Researcher: The target is Mini-ribonuclease 3 from Bacillota. Its site is a mostly helical surface with some adjoining loops, and the design facing it is a 78-residue minibinder.

Target sequence: MDKKAVKQLSGLTLAYLGDAAWEIQVRTHLVASGLTRPHDLHERATHFVSAKAQAKLVKHLLDSQLLTEAEVGIFKRGRNSQSHSSAKNADIHSYRLATGLEALMGYLYLVDSDRFQTLTQASFAYLEEDKDES

Starting binder: SEEEEAEDKEMLKSFSPKQKRAFALAKEYSDALGKSRKEFLELLEKFLSLAAEGDRVGMYQLTEQMIKEIDAARKAAQ

Predicted complex (target, then binder):
């Protein structure tokens, strides 16, 4: 799809697609690494698809300046699409960041397959090298 | 309608973040293609059923197809 048409989609629509596209890429990556048992695939995939993991990843992508200005804009659209919750739960912050990442992934999936692949590969390298000690 | 909007608000209160996203896609699709309330609710139920069954490929395929149809409908209206 062209970029103009995709920008007319809601941030939640983009995030819904991005959630699926991200999970397919994660599971493909894990199978390629040699994981074959469904339980191992499911358990390992959680370390990539959880809101906590996605929030940590998108903070890294923003801090490392790997995202273009347009991509940051799409991220913000997805992040800001979550409801106006009054909940004081830290999980809500993680869900908002994760939604932003997924909206970005949905956008790239539709408009730029080469960028989608490049960014997911960099993301997997980060998540596999990063230790969740801090 | 006001009744439909009230039903949507009540439904969304109990939805998880992922279910809210499914709702948003089904709504955007139904609006773009002129689907009835009944057709919208059937589509939403299909998404919820696929999620409950763990049919991730089915959910992905349906989502991608619906986005393509939204694009086609919007371009045809230009």
């Amino acid at each position: 799809m062209d970029k103009k048409a995709v920008k007319q989609l809601s941030g939640l629509t983009l995030a819904y697609l991005g959630d699926a596209a991200w999970e397919i890429q994660v599971r493909t990556h894990l199978v390629a690494s040699g994981l074959t048992r469904p339980h191992d695939l499911h358990e390992r995939a959680t370390h990539f698809v959880s809101a906590k993991a996605q929030a940590k990843l998108v903070k890294h992508l923003l801090d490392s300046q790997l995202l273009t200005e347009a991509e940051v804009g799409i991220f913000k659209r997805g992040r800001n699409s979550q409801s106006h919750s009054s909940a004081k739960n830290a999980d809500i912050h993680s869900y908002r960041l994760a939604t932003g990442l997924e909206a970005l992934m949905g956008y790239l999936y539709l408009v730029d397959s080469d960028r989608f692949q490049t960014l997911t590969q960099a993301s997997f390298a980060y998540l596999e090298e990063d230790k969740d000690e801090s | 309608s006001e009744e439909e909007e009230a039903e949507d608000k009540e439904m969304l209160k109990s939805f998880s973040p992922k279910q809210k996203r499914a709702f948003a896609l089904a709504k955007e699709y139904s609006d773009a293609l002129g689907k009835s309330r009944k057709e919208f609710l059937e589509l939403l139920e299909k998404f919820l059923s696929l999620a409950a069954e763990g049919d991730r490929v089915g959910m992905y395929q349906l989502t991608e197809q619906m986005i393509k149809e939204i694009d086609a409908a919007r371009k045809a209206a230009q």

Modeller: All structures and effects on binding here come from computation, not experiment. Each step makes a substitution in the parent, meaning the best design so far. At the start, binder helices 2 and 4 supply most of the interface, covering the target's L12, Y16 and L17 and reaching its acidic D19, E23 and E102.

Researcher: What does R56P do to the binder's affinity for the target?

Modeller: It lowers the predicted affinity. Binder R56, in helix 4, lies against target E23 and forms a salt bridge with it, despite the positive target R27 nearby. The proline variant has no reliable placement. Proline removes the charge and tends to disrupt helices, so either effect could contribute.

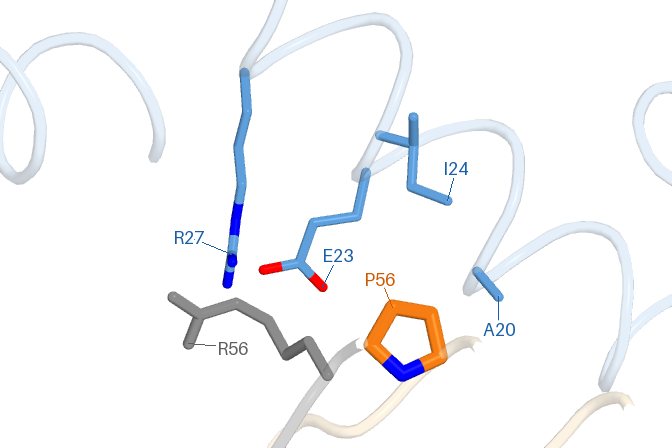
R56P beside target A20, E23, I24 and R27, with the old side chain gray, the new one orange and target residues blue. Each close-up shows one of several predicted models, with close polar atoms joined by dashes; the discussion ignores those that don't recur across predictions.

Researcher: What is the verdict on A22L?

Modeller: Detrimental, as modelled. Binder A22, in helix 2, rests against the ring of target Y16. With leucine, the binding arrangement becomes uncertain, perhaps because the space fits a methyl group and little more.

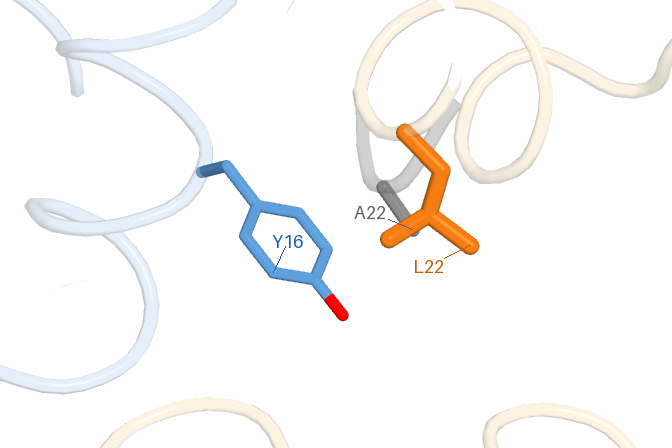
A22L next to target Y16.

Researcher: Does the R74I variant bind less well than the parent?

Modeller: Yes, it is predicted to bind less well. Binder R74, in helix 4, hydrogen-bonds to the backbone of target Q8. An isoleucine side chain cannot do that, which may be why no convincing complex emerges.

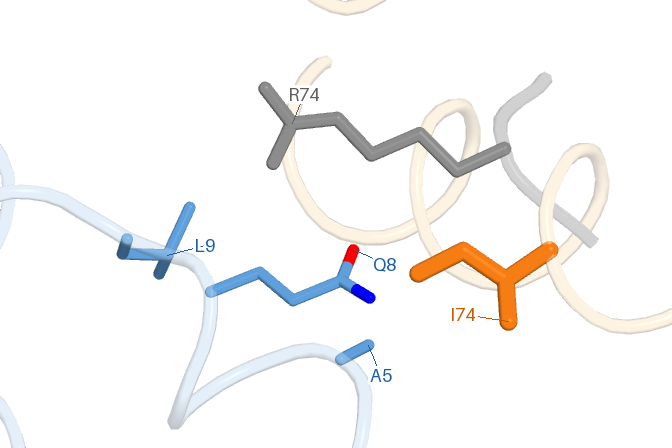
R74I near target A5, Q8 and L9.

Researcher: How would R56T change the interaction?

Modeller: It is expected to weaken it, and the variant's position on the target is unresolved. Threonine is less disruptive to a helix than proline, but it too is short and uncharged. The shared loss of the salt bridge to target E23 is a plausible cause of both results.

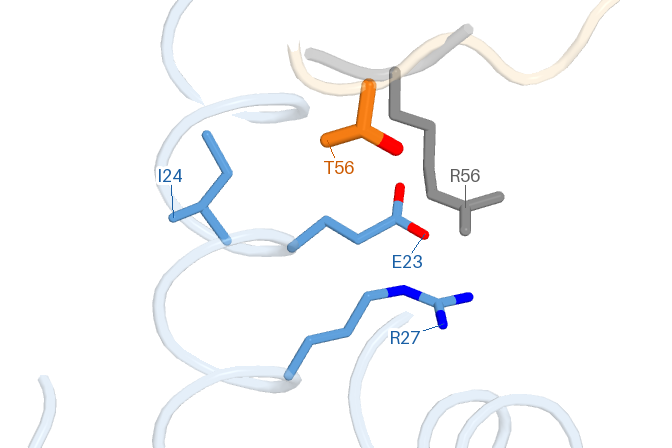
R56T overlaid on the parent's pose, with target E23, I24 and R27.

Researcher: Where does R21I stand relative to the parent?

Modeller: Behind it in predicted binding. Binder R21, in helix 2, lies along target L12, A15, Y16 and T99, hydrogen-bonds to T99 and forms a salt bridge with E102. The variant cannot be placed with confidence. Isoleucine keeps some hydrocarbon surface, but this spot probably needs arginine's reach and charged tip too.

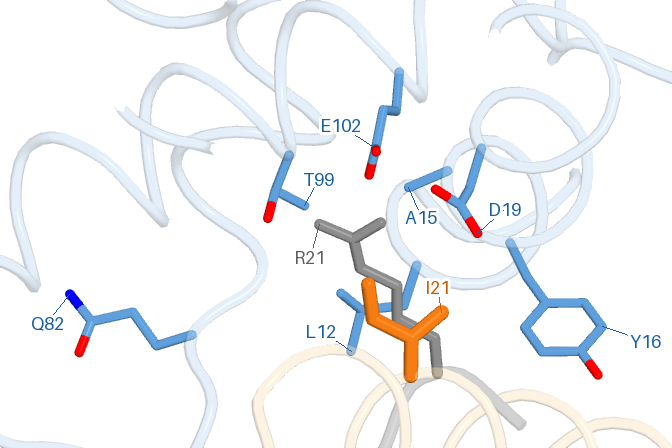
R21I among target L12, A15, Y16, T99 and E102.

Researcher: Which direction does binding move with E28N?

Modeller: Downward, in the prediction. Binder E28, in helix 2, touches target L9 and hydrogen-bonds to S10 and T13, including the backbone of S10. Asparagine yields no dependable arrangement. Although polar, it is shorter and neutral, so it may be unable to sustain that network.

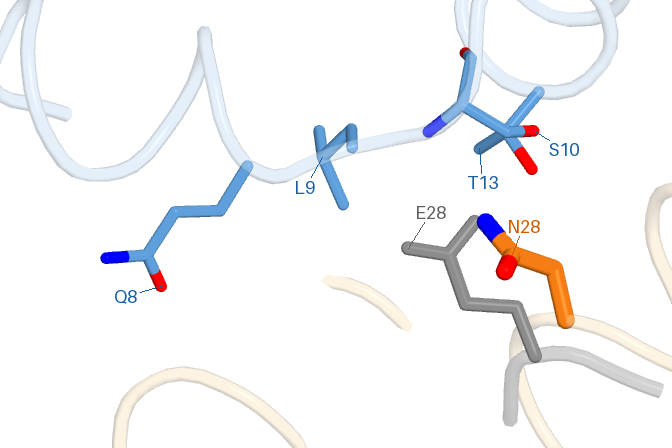
E28N overlaid on the parent's pose, with target Q8, L9, S10 and T13.

Researcher: What does E28L do to affinity?

Modeller: It lowers the computed affinity, again leaving the complex ill-defined. Leucine could in principle pack against target L9, but its side chain offers no hydrogen bonds to S10 or T13. Together with asparagine, it suggests that glutamate's length and carboxylate suit this position.

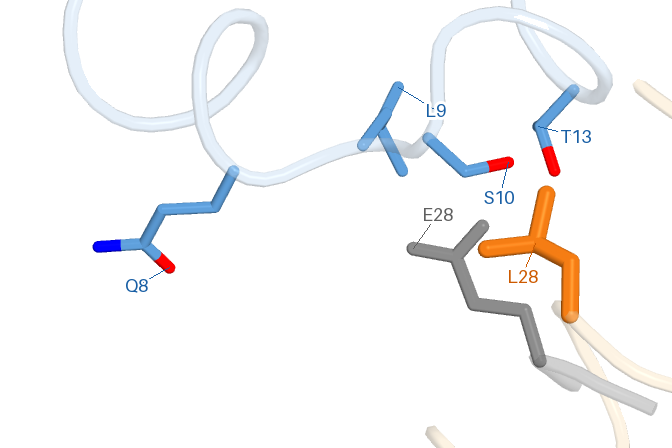
E28L superimposed on the parent's pose, near target Q8, L9, S10 and T13.

Researcher: And the verdict on R74A?

Modeller: Detrimental to predicted binding, with no trustworthy placement. Alanine is small and favors helices, so crowding is an unlikely cause. Like isoleucine, it gives up the hydrogen bond to the backbone of target Q8, the simplest explanation for both. The starting design remains the parent.

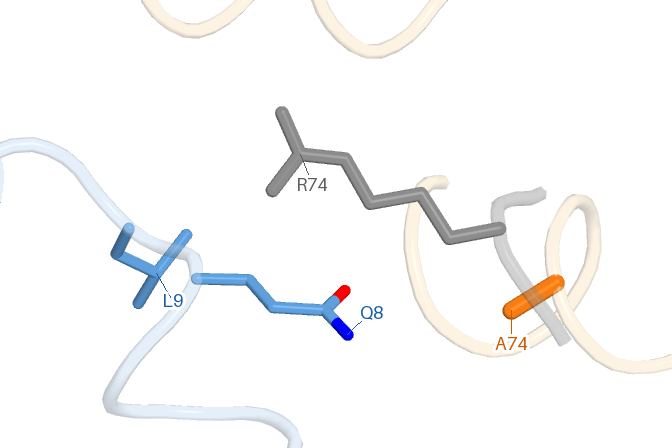
R74A overlaid on the parent's pose, beside target Q8 and L9.

Researcher: Does the F47L variant bind less well than the parent?

Modeller: No, it is predicted to bind far better, and it becomes the parent. Binder F47, in helix 3, sits against target Y16. Leucine keeps that contact and adds a hydrogen bond from its own backbone to Y16.

Helix 4 contacts shift too. Binder R56 and M59 now touch target A20, binder I67 trades target L17 for L9, and binder Y60 leaves target L17 and A20. The smaller side chain may let the binder settle better around Y16.

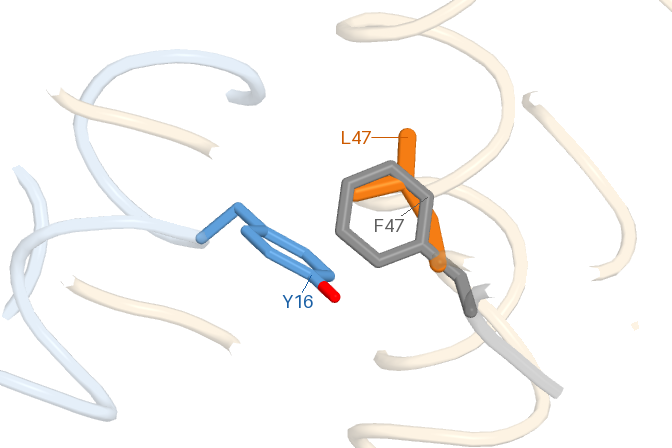
F47L beside target Y16.

Researcher: How would T63W change the interaction?

Modeller: It would greatly weaken it, according to the prediction. Binder T63, in helix 4, nestles against target Y16 and L17. With tryptophan there is no credible bound arrangement, probably because its large ring system cannot fit where the proteins approach so closely.

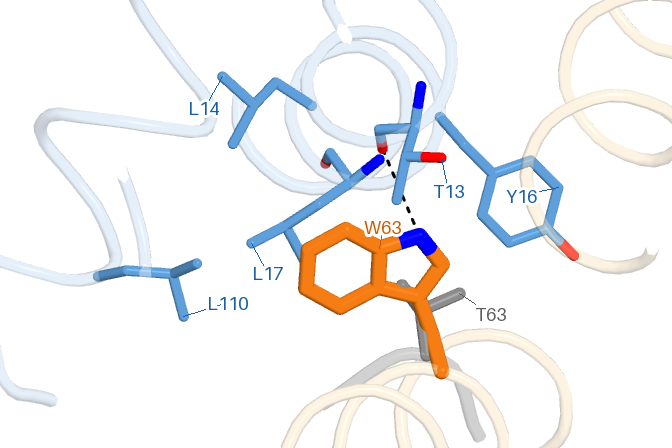
T63W among target T13, L14, Y16, L17 and L110.

Researcher: Where does L47Y stand against the parent?

Modeller: Far behind in modelled binding. Binder L47 provides packing and a backbone hydrogen bond to target Y16, whereas the tyrosine variant cannot be reliably positioned. Both phenylalanine and tyrosine trail leucine, suggesting that an aromatic ring is too bulky here.

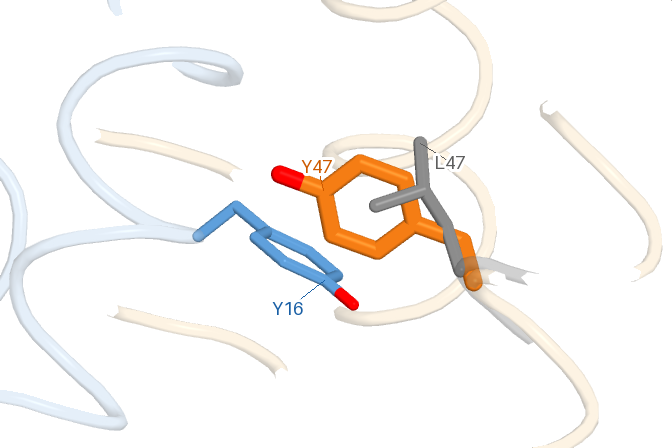
L47Y superimposed on the parent's pose, next to target Y16.

Researcher: Which way does binding move with L25I?

Modeller: Sharply downward, as computed. Binder L25, in helix 2, contacts target Y16. Isoleucine keeps that contact and also touches target T13, while binder Y60 and I67 regain target L17. These contacts do not explain the drop. Branching nearer the backbone might alter the fit, but that is conjecture.

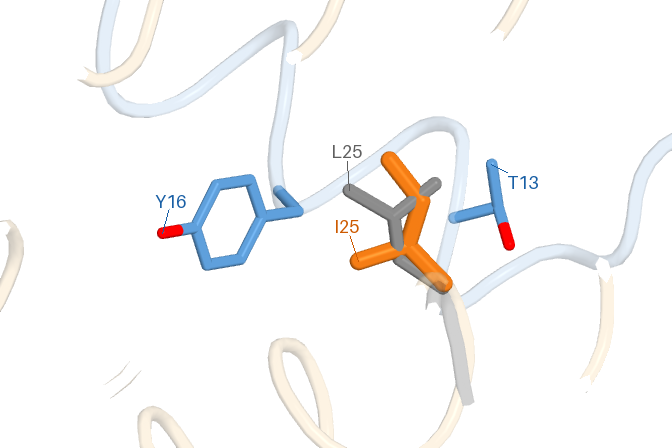
L25I beside target T13 and Y16.

Researcher: What does D71I do to affinity?

Modeller: It raises the predicted affinity, so it joins F47L in the parent. Binder D71, in helix 4, lies against target M1. Isoleucine meets target A5 instead, and binder K68 takes up the contact with M1. A hydrophobic side chain plausibly suits this nonpolar patch better than a carboxylate. The gain comes even though binder R56 is again near the like charge of target R27.

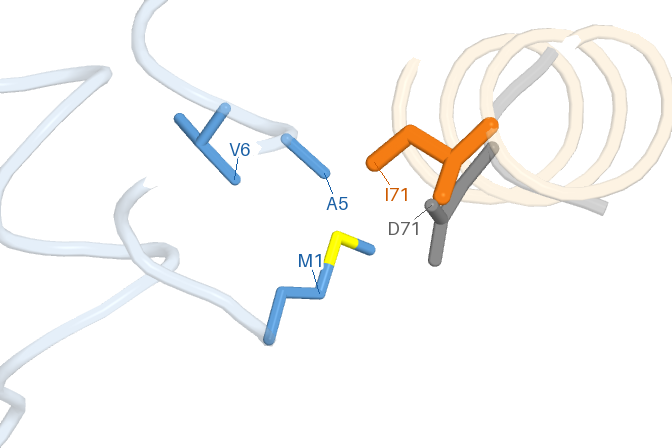
D71I near target M1, A5 and V6.

Researcher: What is the verdict on M59W?

Modeller: Strongly detrimental in the prediction. Binder M59, in helix 4, covers target Y16 and A20. Tryptophan retains both, reaches target D19 and hydrogen-bonds to Y16. Meanwhile, binder R56 loses target A20 and I24, and binder Y60 and I67 pick up target L17. The bulky ring may shift how helix 4 sits, costing more than its local contacts return.

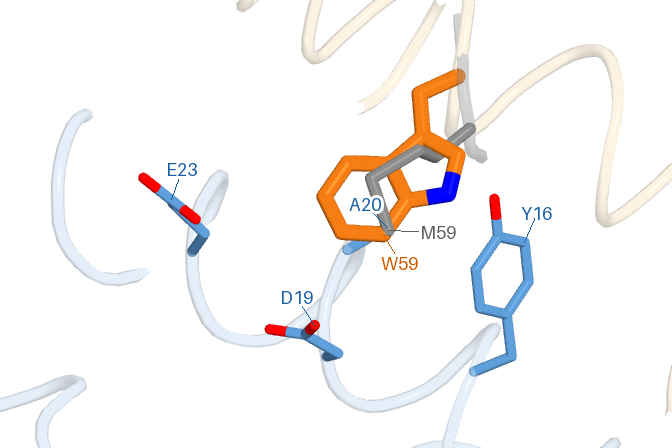
M59W among target Y16, D19, A20 and E23.

Researcher: Does the Y60L variant bind less well than the parent?

Modeller: No, its modelled binding is better, and the substitution is carried forward. Binder Y60, in helix 4, touches and hydrogen-bonds to target Y109. Leucine gives up the bond but fits against target L17, A20, A21 and I24 as well as Y109. Filling that hydrophobic patch seems to outweigh the loss. Binder L25 also gains target T13, and binder R56 is no longer close to target R27.

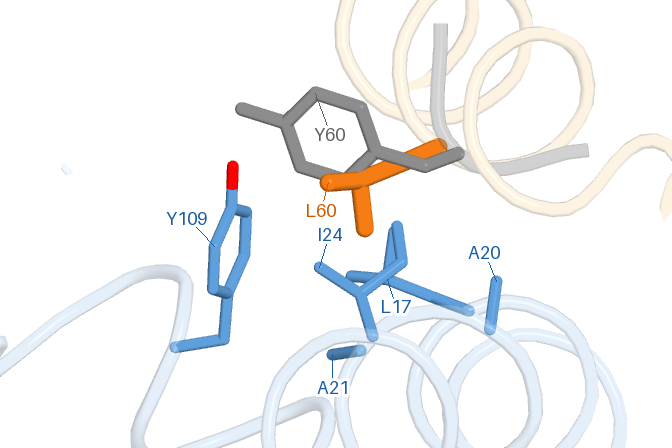
Y60L among target L17, A20, A21, I24 and Y109.

Researcher: How would K18N change the interaction?

Modeller: It likely wouldn't: predicted binding is about the same, and the parent stays. Binder K18, in helix 2, forms a salt bridge with target D19, while asparagine makes no persistent contact with the target. That bridge apparently adds little, perhaps because water competes for both charges.

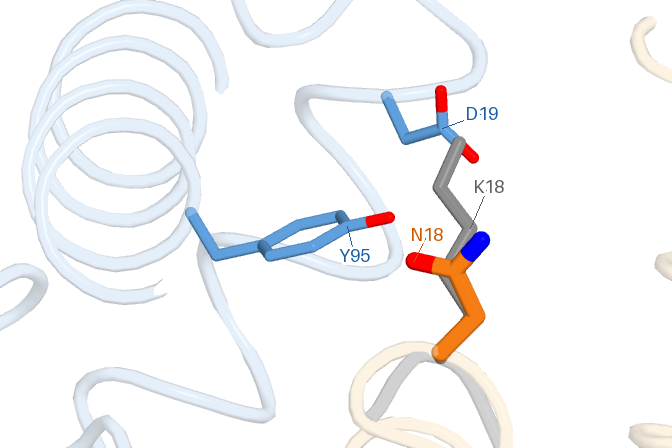
K18N near target D19 and Y95.

Researcher: Which design ranks highest overall?

Modeller: The one combining F47L, D71I and Y60L. Its predicted binding is far better than the start's, and its interface is modelled with confidence.

Final binder: SEEEEAEDKEMLKSFSPKQKRAFALAKEYSDALGKSRKEFLELLEKLLSLAAEGDRVGMLQLTEQMIKEIIAARKAAQ

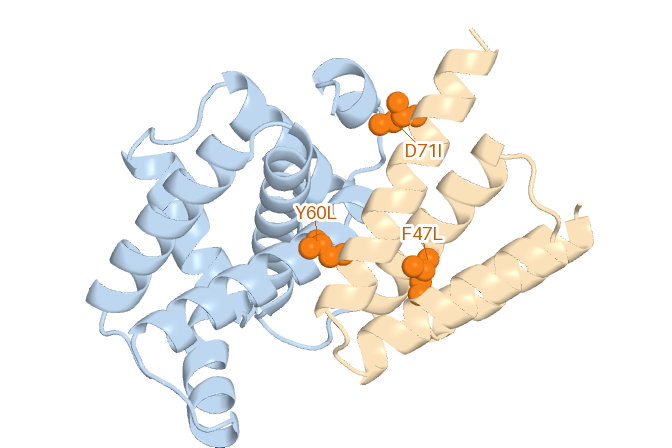
The final complex, with the target pale blue, the binder pale orange and the side chains changed by F47L, Y60L and D71I as orange spheres.

Researcher: So what does this target want from a binder?

Modeller: The predictions favor a snug fit around target Y16, built from binder A22, L25, L47, M59 and T63. They also favor aliphatic side chains on neighboring nonpolar patches: leucine at binder position 60, facing target L17, A20, A21 and I24, and isoleucine at 71, facing target A5.

Around that core, they favor long, charged side chains: binder R21 for target T99 and E102, and binder E28 for target S10 and T13. Binder R56 likewise pairs with target E23. Arginine is also preferred at binder position 74 in the starting design, although its bond to target Q8 is absent from the final interface. The charge of binder K18 appears dispensable.

They disfavor shortening and neutralizing those arginines or that glutamate, and they disfavor extra bulk near target Y16: in the binder, leucine at 22, phenylalanine or tyrosine at 47, and tryptophan at 59 or 63. Even isoleucine for leucine at 25 is costly, so side-chain shape seems to matter more here than simply adding contacts.